# Antibody Fv variants against a Bacillales FeS cluster biogenesis domain-containing protein

Target (residues cited without a prefix): MQIIFSQAASDRIKPYLEDGEKKLKLLHDTEDCGCVVSGVPALQLINEPSVDDKLAHGESFDYYYEPRHEIYYEPQLKIDFDAKKSSFSLKSDSQIYTLHLRFLTKGSAQ

Starting Fv (heavy chain H: and light chain L:, each numbered sequentially): VH: QITLKESGPTLVKPTQTLTLTCTVSGFSLANNIINWIRQPPGKALEWLGVIYSAGDTDYNAAFMSRLTITKDNSKNQVVLTMNNMDPVDTATYYCARIAKGEGLGFGMYWGQGTLVTVSS VL: DIQMTQSPSSLSASVGDRVTITCKASQDVSRYLAWYQQKPGKAPKLLIYDATKRETGVPDRFSGSGYGTDFTFTISSLQPEDIATYFCQQLYKLPFTFGQGTKLEIK

The predicted pose of the binder on its target:
């Protein structure tokens, strides 16, 4: 699985990663819907990866993901940022996963 | 043309280790997810485990202590190793590729399977 | 583990009949359910994915419906070549689990 970040998305994320303390994760969050498989993707800032997290080398950023969630996504994903809406999107060439991809920064406390 | 083919021994003695090879063509293992499933004679299918595109694995807890899945992307091969075989492990063994459809939809495309008999 | 309970276990019908097979999940699996056809001595063949969508090349007489825990597979007009075992699979949560199958015979 490969994630391509647009320039707009990279510019929005990069300041959070520059000191090396925070890491980027693609989260498959199941808590908002109560359904395990209809979990919602989000970008998450984390301090330390868990044992379930795998490092992936992206063109713009390294990021973490859980390999067991790969089955929910196509091999290549695109993350963009719409400045007018202040919103991230997650898409592939064939579909829109969400136009409202959340960016979760609360993990900065750890 | 997408194909998966299981190969290996058809007869194994109790306590021995089974090694099966799934040879694939028509797609890249580097970008695909491969599962192993078995079907004991006259019984339901049992999912054994999965190897993800990056090489990470998950196993069915019932088999986890005896089961290893590895792959070699350059050889187009996925290998199942199952230790300490018992007559109850007699089954047809399949490898299967996750097929991803539009909108997160998916199912499996299966190899033809290979029957493994475990007996003295 | 999510248990998949399929019924009936066997079914006998005439050519042209409408055939219905059900699959119940012990937990919500959303739309992540597939239906397979398995002929004797052959590998399973994918017919329906996402509970309702036909795989490429699958005839219109095959259909699926349902969401969550209760799923139905239908053959609208049974043909002689449809003799097989049919089974469901949930792809919602590991371990992926299967229905025990429905053996379909033609009278």
């Amino acid at each position: 699985m490969q994630i391509i970040f647009s320039q707009a998305a990279s510019d929005r994320i990069k300041p959070y990663l520059e000191d090396g303390e925070k890491k980027l994760k693609l989260l498959h969050d199941t808590e908002d819907c109560g359904c395990v498989v209809s979990g919602v993707p989000a970008l998450q800032l984390i301090n330390e990866p868990s044992v379930d997290d795998k490092l992936a080398h992206g063109e713009s950023f390294d990021y973490y993901y859980e390999p067991r969630h790969e089955i929910y996504y196509e091999p290549q994903l695109k993350i963009d940022f719409d400045a007018k809406k202040s919103s991230f999107s997650l898409k592939s060439d064939s579909q829109i996963y969400t136009l409202h991809l959340r960016f979760l920064t609360k993990g900065s406390a750890q | 043309q997408i194909t998966l083919k299981e190969s290996g021994p058809t007869l194994v003695k109790p306590t021995q280790t089974l090694t099966l090879t799934c040879t694939v063509s028509g797609f890249s293992l580097a970008n695909n997810i491969i599962n192993w499933i078995r079907q004991p004679p006259g019984k339901a299918l049992e999912w054994l485990g999965v190897i993800y595109s990056a090489g990470d694995t998950d196993y069915n807890a019932a088999f986890m202590s005896r089961l290893t899945i590895t792959k070699d992307n350059s050889k187009n091969q996925v290998v199942l190793t199952m230790n300490n075989m018992d007559p109850v492990d007699t089954a047809t063994y399949y490898c299967a590729r996750i097929a991803k459809g539009e909108g997160l939809g998916f199912g499996m495309y299966w190899g033809q399977g290979t029957l493994v008999t475990v007996s003295s | 583990d999510i248990q998949m309970t399929q019924s009936p276990s066997s079914l006998s019908a005439s050519v042209g009949d409408r055939v219905t097979i059900t699959c119940k999940a012990s937990q919500d699996v959303s739309r992540y359910l597939a239906w397979y056809q398995q002929k004797p001595g052959k590998a399973p063949k994918l017919l329906i994915y996402d509970a309702t969508k036909r795989e490429t090349g699958v005839p219109d007489r095959f259909s699926g419906s349902g969401y969550g825990t209760d799923f139905t597979f239908t053959i609208s007009s049974l043909q002689p070549e449809d003799i097989a075992t049919y089974f469901c699979q949930q792809l919602y949560k590991l371990p992926f689990t299967f229905g025990q199958g429905t053996k379909l015979e033609i009278k």

All structures and effects on binding reported here were computed rather than measured.

## H:alanine 54 to glycine and H:leucine 104 to glycine

Computed binding went down relative to the starting design. H:Ala54 had rested against Lys54 and H:Leu104 against Tyr97. Removing both side chains probably cost these contacts, but the variant could not be placed reliably, and neither mutation could be blamed alone.

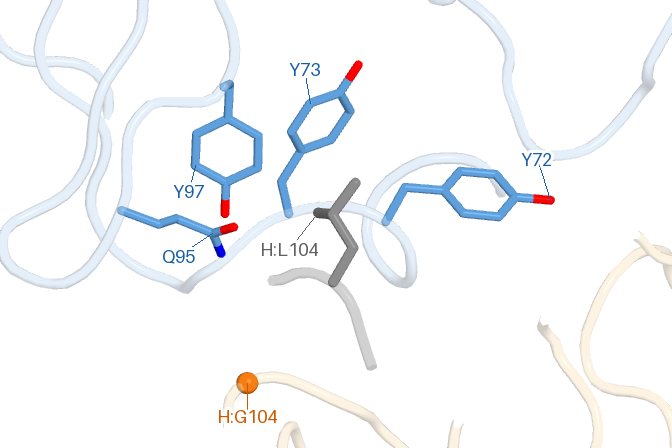
H:leucine 104 to glycine, overlaid on the earlier pose, with the old residue gray, the new orange, and target Tyr72, Tyr73, Gln95 and Tyr97 blue. These views use one predicted model apiece and draw its polar contacts as dashes; only those that persist from model to model count as bonds in the text.

## H:aspartate 56 to asparagine

This mutation was predicted to destabilize the complex. H:Asp56, in CDR-H2, had formed a salt bridge with Lys54 and touched Pro67. No dependable model emerged, but asparagine is similar in size, which pointed to the missing charge.

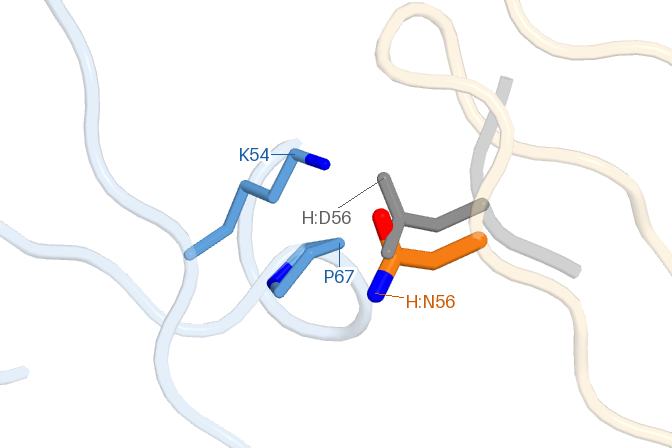
H:aspartate 56 to asparagine, beside Lys54 and Pro67.

## H:phenylalanine 106 to tyrosine

Computed binding was essentially unchanged, and the mutation was not kept. Either ring at this CDR-H3 position lay against Ile71 and Tyr72. The added hydroxyl bonded to the Tyr72 backbone, perhaps only repaying the cost of removing it from water.

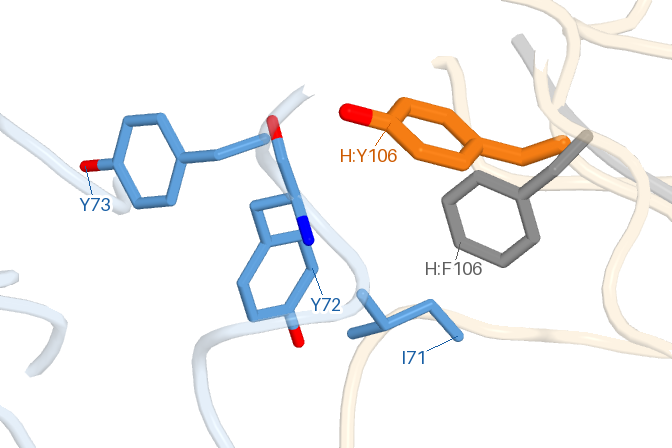
H:phenylalanine 106 to tyrosine, with Ile71, Tyr72 and Tyr73.

## H:aspartate 56 to leucine and L:tyrosine 32 to tryptophan

The pair came out behind in the prediction, with no reliable binding geometry. Leucine could not reproduce the salt bridge from H:Asp56 to Lys54, whereas L:Tyr32 had only grazed Ser38. The lost charge was a plausible cause, although the bulkier tryptophan may have contributed.

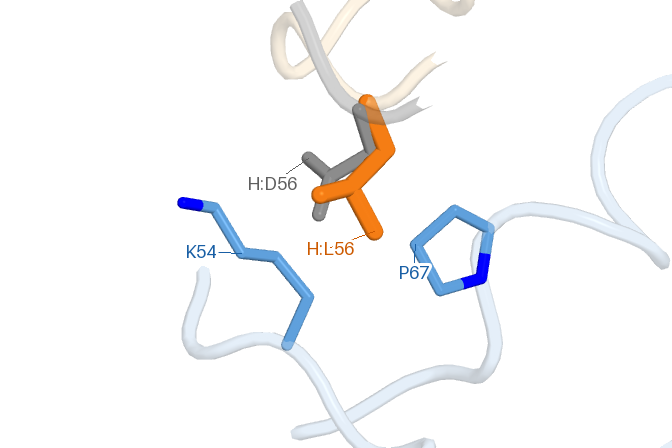
H:aspartate 56 to leucine, near Lys54 and Pro67.

## H:aspartate 56 to leucine alone

Computed binding fell with this single mutation too, and the pose was again uncertain. Neither a polar amide nor a hydrophobic side chain had replaced aspartate successfully, suggesting that Lys54 favored a negative partner here.

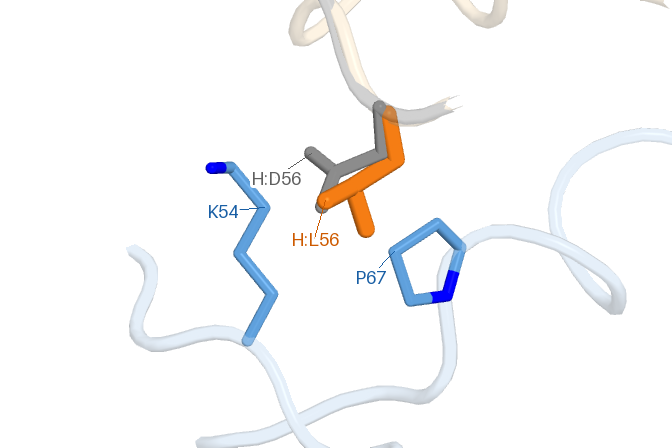
H:aspartate 56 to leucine, superimposed on the earlier pose beside Lys54 and Pro67.

## H:tyrosine 52 to glutamate

The substitution was predicted to destabilize the complex. H:Tyr52, in CDR-H2, had lain against Pro67 and Arg68 in a target helix. Glutamate could in principle pair with arginine, but no trustworthy arrangement was found, possibly because the ring's broad surface was gone.

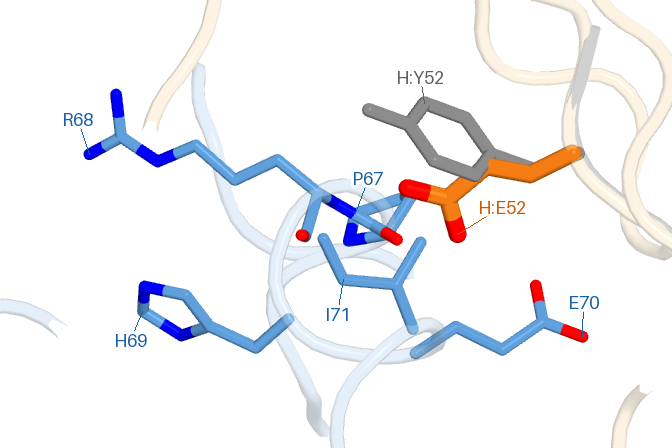
H:tyrosine 52 to glutamate, overlaid on the earlier pose with Pro67 through Ile71.

## H:tyrosine 52 to threonine

This variant also came out behind in the prediction. Threonine retained a hydroxyl but was probably too short to cover Pro67 and Arg68. Its own contacts could not be established.

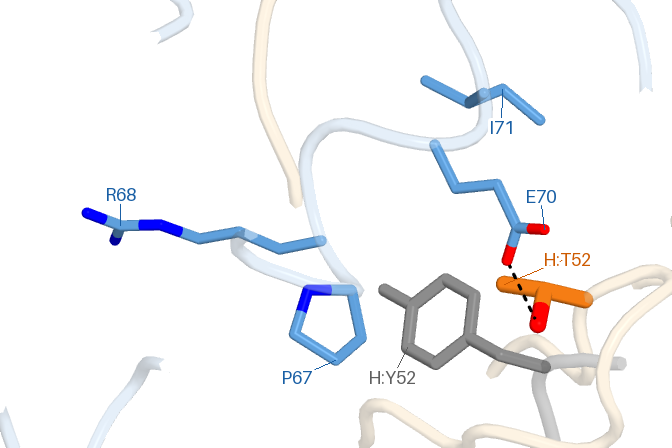
H:tyrosine 52 to threonine, with Pro67, Arg68, Glu70 and Ile71.

## H:lysine 100 to arginine and H:leucine 104 to glycine

The variant came out about level in the prediction, so the starting design remained the running best. H:Lys100 had hydrogen-bonded to the backbones of Glu70 and Tyr73. Arginine instead bonded to the Tyr72 backbone and to Tyr97, lying along Tyr73, Glu74 and Tyr97. H:Gly104 gave up the leucine's contact with Tyr97 and only brushed Gln95, while H:Ile98 reached Ile71. Gains and losses within CDR-H3 may have cancelled.

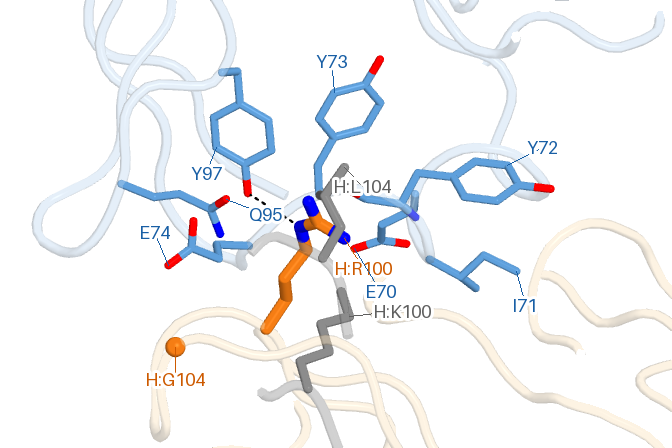
H:lysine 100 to arginine and H:leucine 104 to glycine, with Glu70 through Glu74, Gln95 and Tyr97.

## L:tyrosine 92 to glycine

Computed binding went up, and this variant became the running best. L:Tyr92, in CDR-L3, had touched Val37 and hydrogen-bonded to its backbone. Glycine kept only the main-chain bond to Tyr72, and H:Lys100 lost contact with Ile71. These losses did not explain the improvement, though the bulky ring may have been awkward to accommodate.

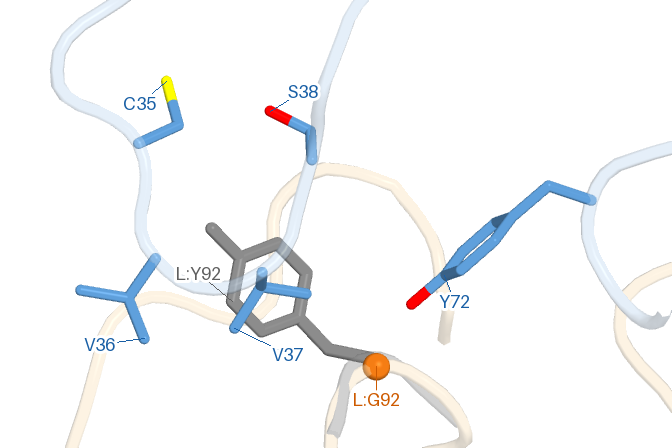
L:tyrosine 92 to glycine, near Cys35 through Ser38 and Tyr72.

## H:tyrosine 52 to glutamine

Against the new running best, computed binding dropped sharply, and the complex could not be modelled with confidence. A flexible polar amide was apparently another poor substitute for the ring against Pro67 and Arg68.

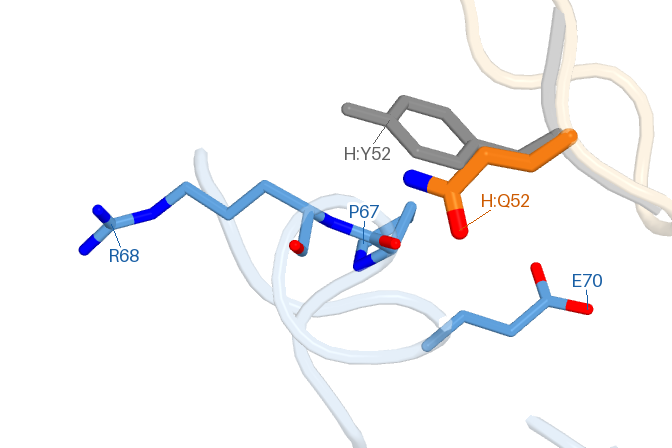
H:tyrosine 52 to glutamine, placed on the earlier pose with Pro67, Arg68 and Glu70.

## H:asparagine 31 to aspartate and H:phenylalanine 106 to valine

Together these mutations were predicted to stabilize the complex, and both were carried forward. In CDR-H1, H:Asp31 settled against Pro75, which asparagine had scarcely reached. H:Val106 maintained the contacts with Ile71 and Tyr72, so these did not require an aromatic ring. Neither mutation was tested alone, leaving the credit undivided.

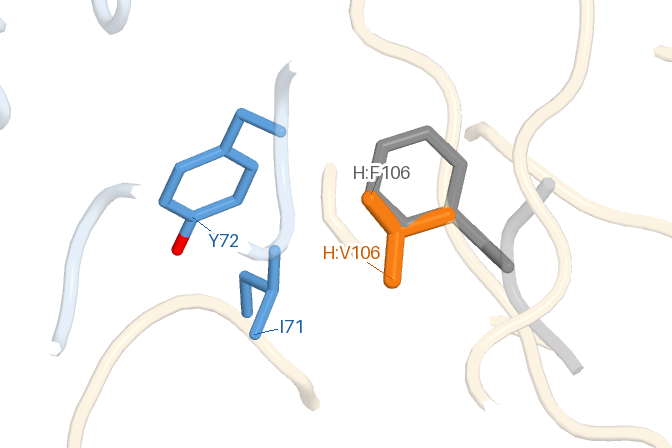
H:phenylalanine 106 to valine, against Ile71 and Tyr72.

## L:tyrosine 32 to asparagine

This variant came out ahead in the prediction and became the running best. In the preceding design, L:Tyr32 of CDR-L1 had hydrogen-bonded to His28 and leaned on Tyr72. Asparagine made only marginal contact with Tyr72, while H:Lys100 gained contact with Glu74. The smaller residue may have let the heavy chain seat better, but its own contacts did not account for the gain.

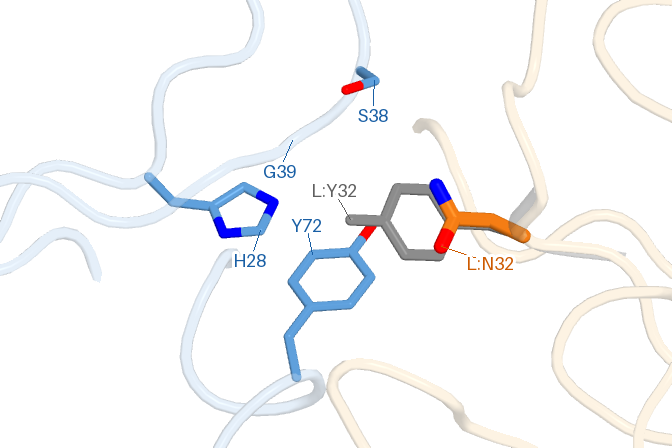
L:tyrosine 32 to asparagine, with His28, Ser38, Gly39 and Tyr72.

## L:leucine 91 to tryptophan

Computed binding held roughly steady, and leucine was retained. Tryptophan preserved the main-chain bond to Tyr72 and added contact with Ile71, while L:Leu94 met Arg68. However, L:Gly92 lost its backbone bond to Tyr72, which may have offset the extra packing.

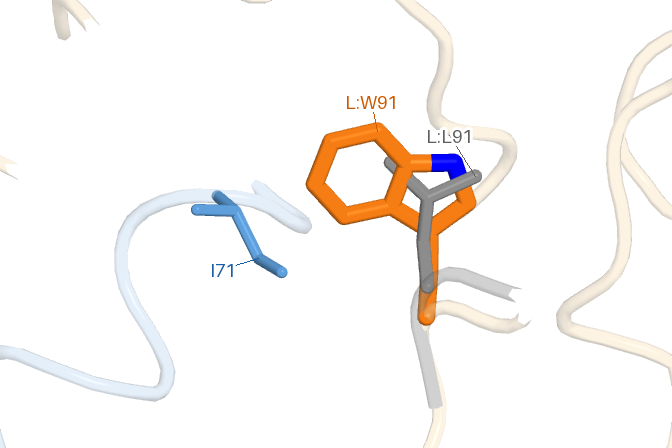
L:leucine 91 to tryptophan, beside Ile71.

## H:alanine 54 to aspartate and L:asparagine 32 to leucine

The pair was predicted to destabilize the complex severely. Where alanine had simply touched Lys54, H:Asp54 formed a salt bridge with it and a hydrogen bond to Tyr65, but also sat near the negative Glu70. L:Leu32 and H:Lys100 both engaged Tyr72. Meanwhile, H:Ser53 and H:Lys100 lost backbone-mediated bonds with Glu70, and the lysine left Ile71. Repulsion around Glu70 plausibly outweighed the new contacts, although the leucine could not be ruled out as a cause.

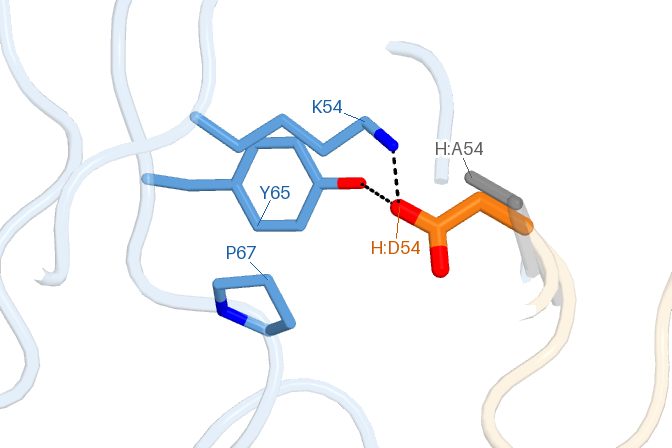
H:alanine 54 to aspartate, with Lys54, Tyr65 and Pro67.

## H:glycine 101 to serine and L:leucine 94 to tyrosine

This variant came out far behind in the prediction. H:Ser101 kept the glycine's backbone bond to Gln95. L:Tyr94 pressed against Arg68 and bonded to its backbone, where leucine had made only light contact. The contacts thus gave no explanation, and either mutation could have been responsible.

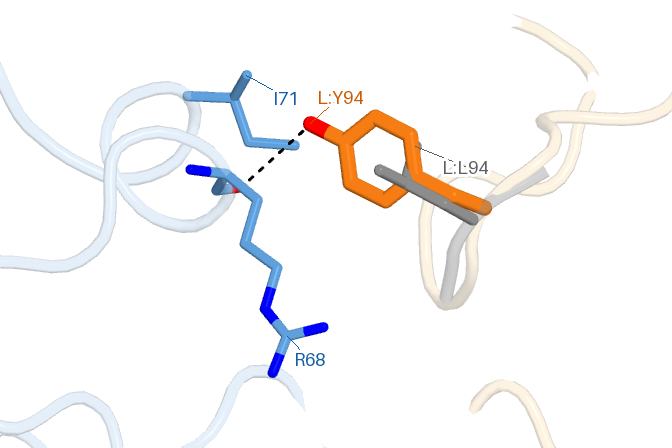
L:leucine 94 to tyrosine, near Arg68 and Ile71.

## H:glycine 103 to glutamate

Computed binding went down steeply, and no credible pose remained. H:Gly103 had bonded to Gln95 through its backbone. A long, charged side chain may have crowded this close approach or altered the shape of CDR-H3.

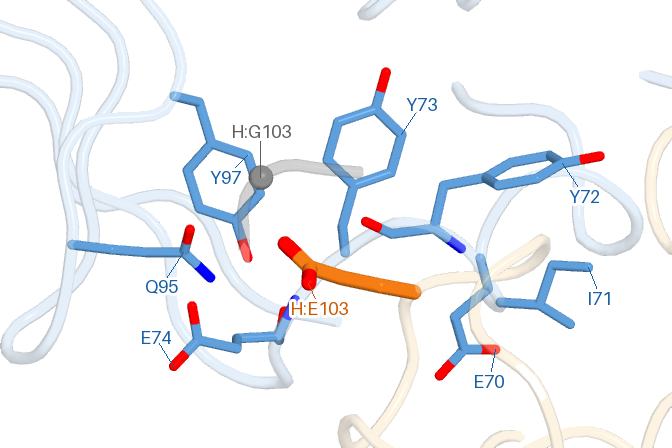
H:glycine 103 to glutamate, overlaid on the earlier pose with Glu70 through Glu74, Gln95 and Tyr97.

## H:tyrosine 52 to isoleucine

The mutation was predicted to destabilize the complex greatly, leaving its geometry unresolved. Hydrophobicity alone seemed insufficient against Pro67 and Arg68. Like glutamate, threonine and glutamine, isoleucine lacked the flat ring that probably suited this surface.

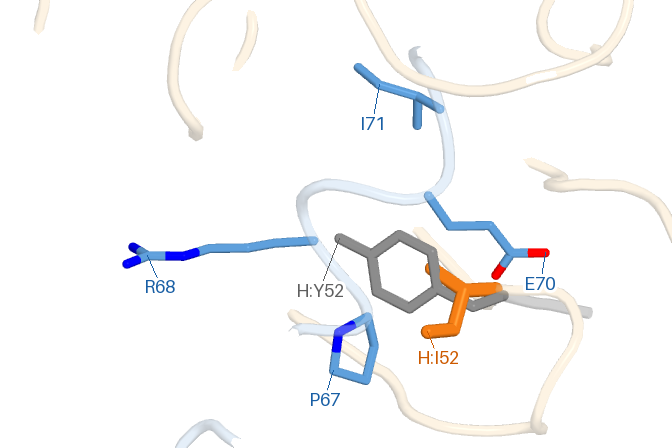
H:tyrosine 52 to isoleucine, superimposed on the earlier pose with Pro67, Arg68, Glu70 and Ile71.

## The final design and what the predictions favored

The best design combined L:tyrosine 92 to glycine, H:asparagine 31 to aspartate, H:phenylalanine 106 to valine and L:tyrosine 32 to asparagine. It came out far ahead of the start in the prediction, with moderate confidence in its modelled interface.

Final Fv: VH: QITLKESGPTLVKPTQTLTLTCTVSGFSLADNIINWIRQPPGKALEWLGVIYSAGDTDYNAAFMSRLTITKDNSKNQVVLTMNNMDPVDTATYYCARIAKGEGLGVGMYWGQGTLVTVSS VL: DIQMTQSPSSLSASVGDRVTITCKASQDVSRNLAWYQQKPGKAPKLLIYDATKRETGVPDRFSGSGYGTDFTFTISSLQPEDIATYFCQQLGKLPFTFGQGTKLEIK

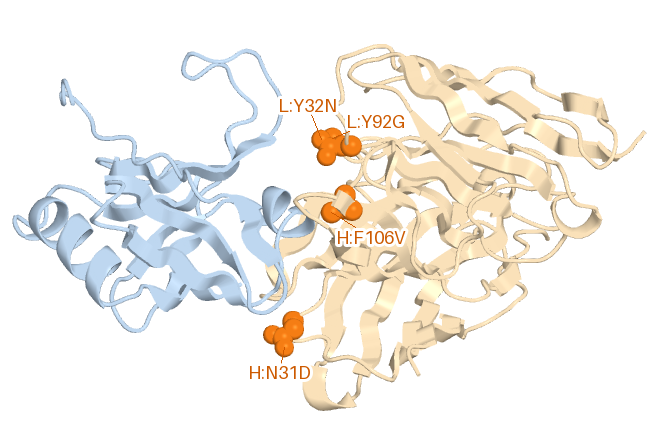
The final complex, with the target pale blue, the binder pale orange and side chains differing from the start as orange spheres.

The predictions favored a binder centered on the target's Pro67 to Tyr72 helical stretch and the loop after it. In CDR-H2, they preferred tyrosine at H:52 against Pro67 and Arg68, and a negative side chain at H:56 opposite Lys54. H:Ser53 and H:Lys100 supplied hydrogen bonds around Glu70. Hydrophobic H:Ile33, H:Ile98, H:Val106 and L:Phe96 surrounded Ile71, while H:Leu104 met Tyr72, Tyr73 and Tyr97. Backbone bonds linked L:Leu91 and L:Gly92 to Tyr72, and H:Gly101 and H:Gly103 to Gln95. At L:32 and L:92, the smaller asparagine and glycine were preferred to tyrosine.

The predictions disfavored removing the ring at H:52, neutralizing H:56 and placing glutamate at H:103. Less certainly, because the evidence came from paired mutations, they argued against an acid at H:54 near Glu70, and against combining serine at H:101 with tyrosine at L:94. Added contacts alone were a poor guide to computed binding.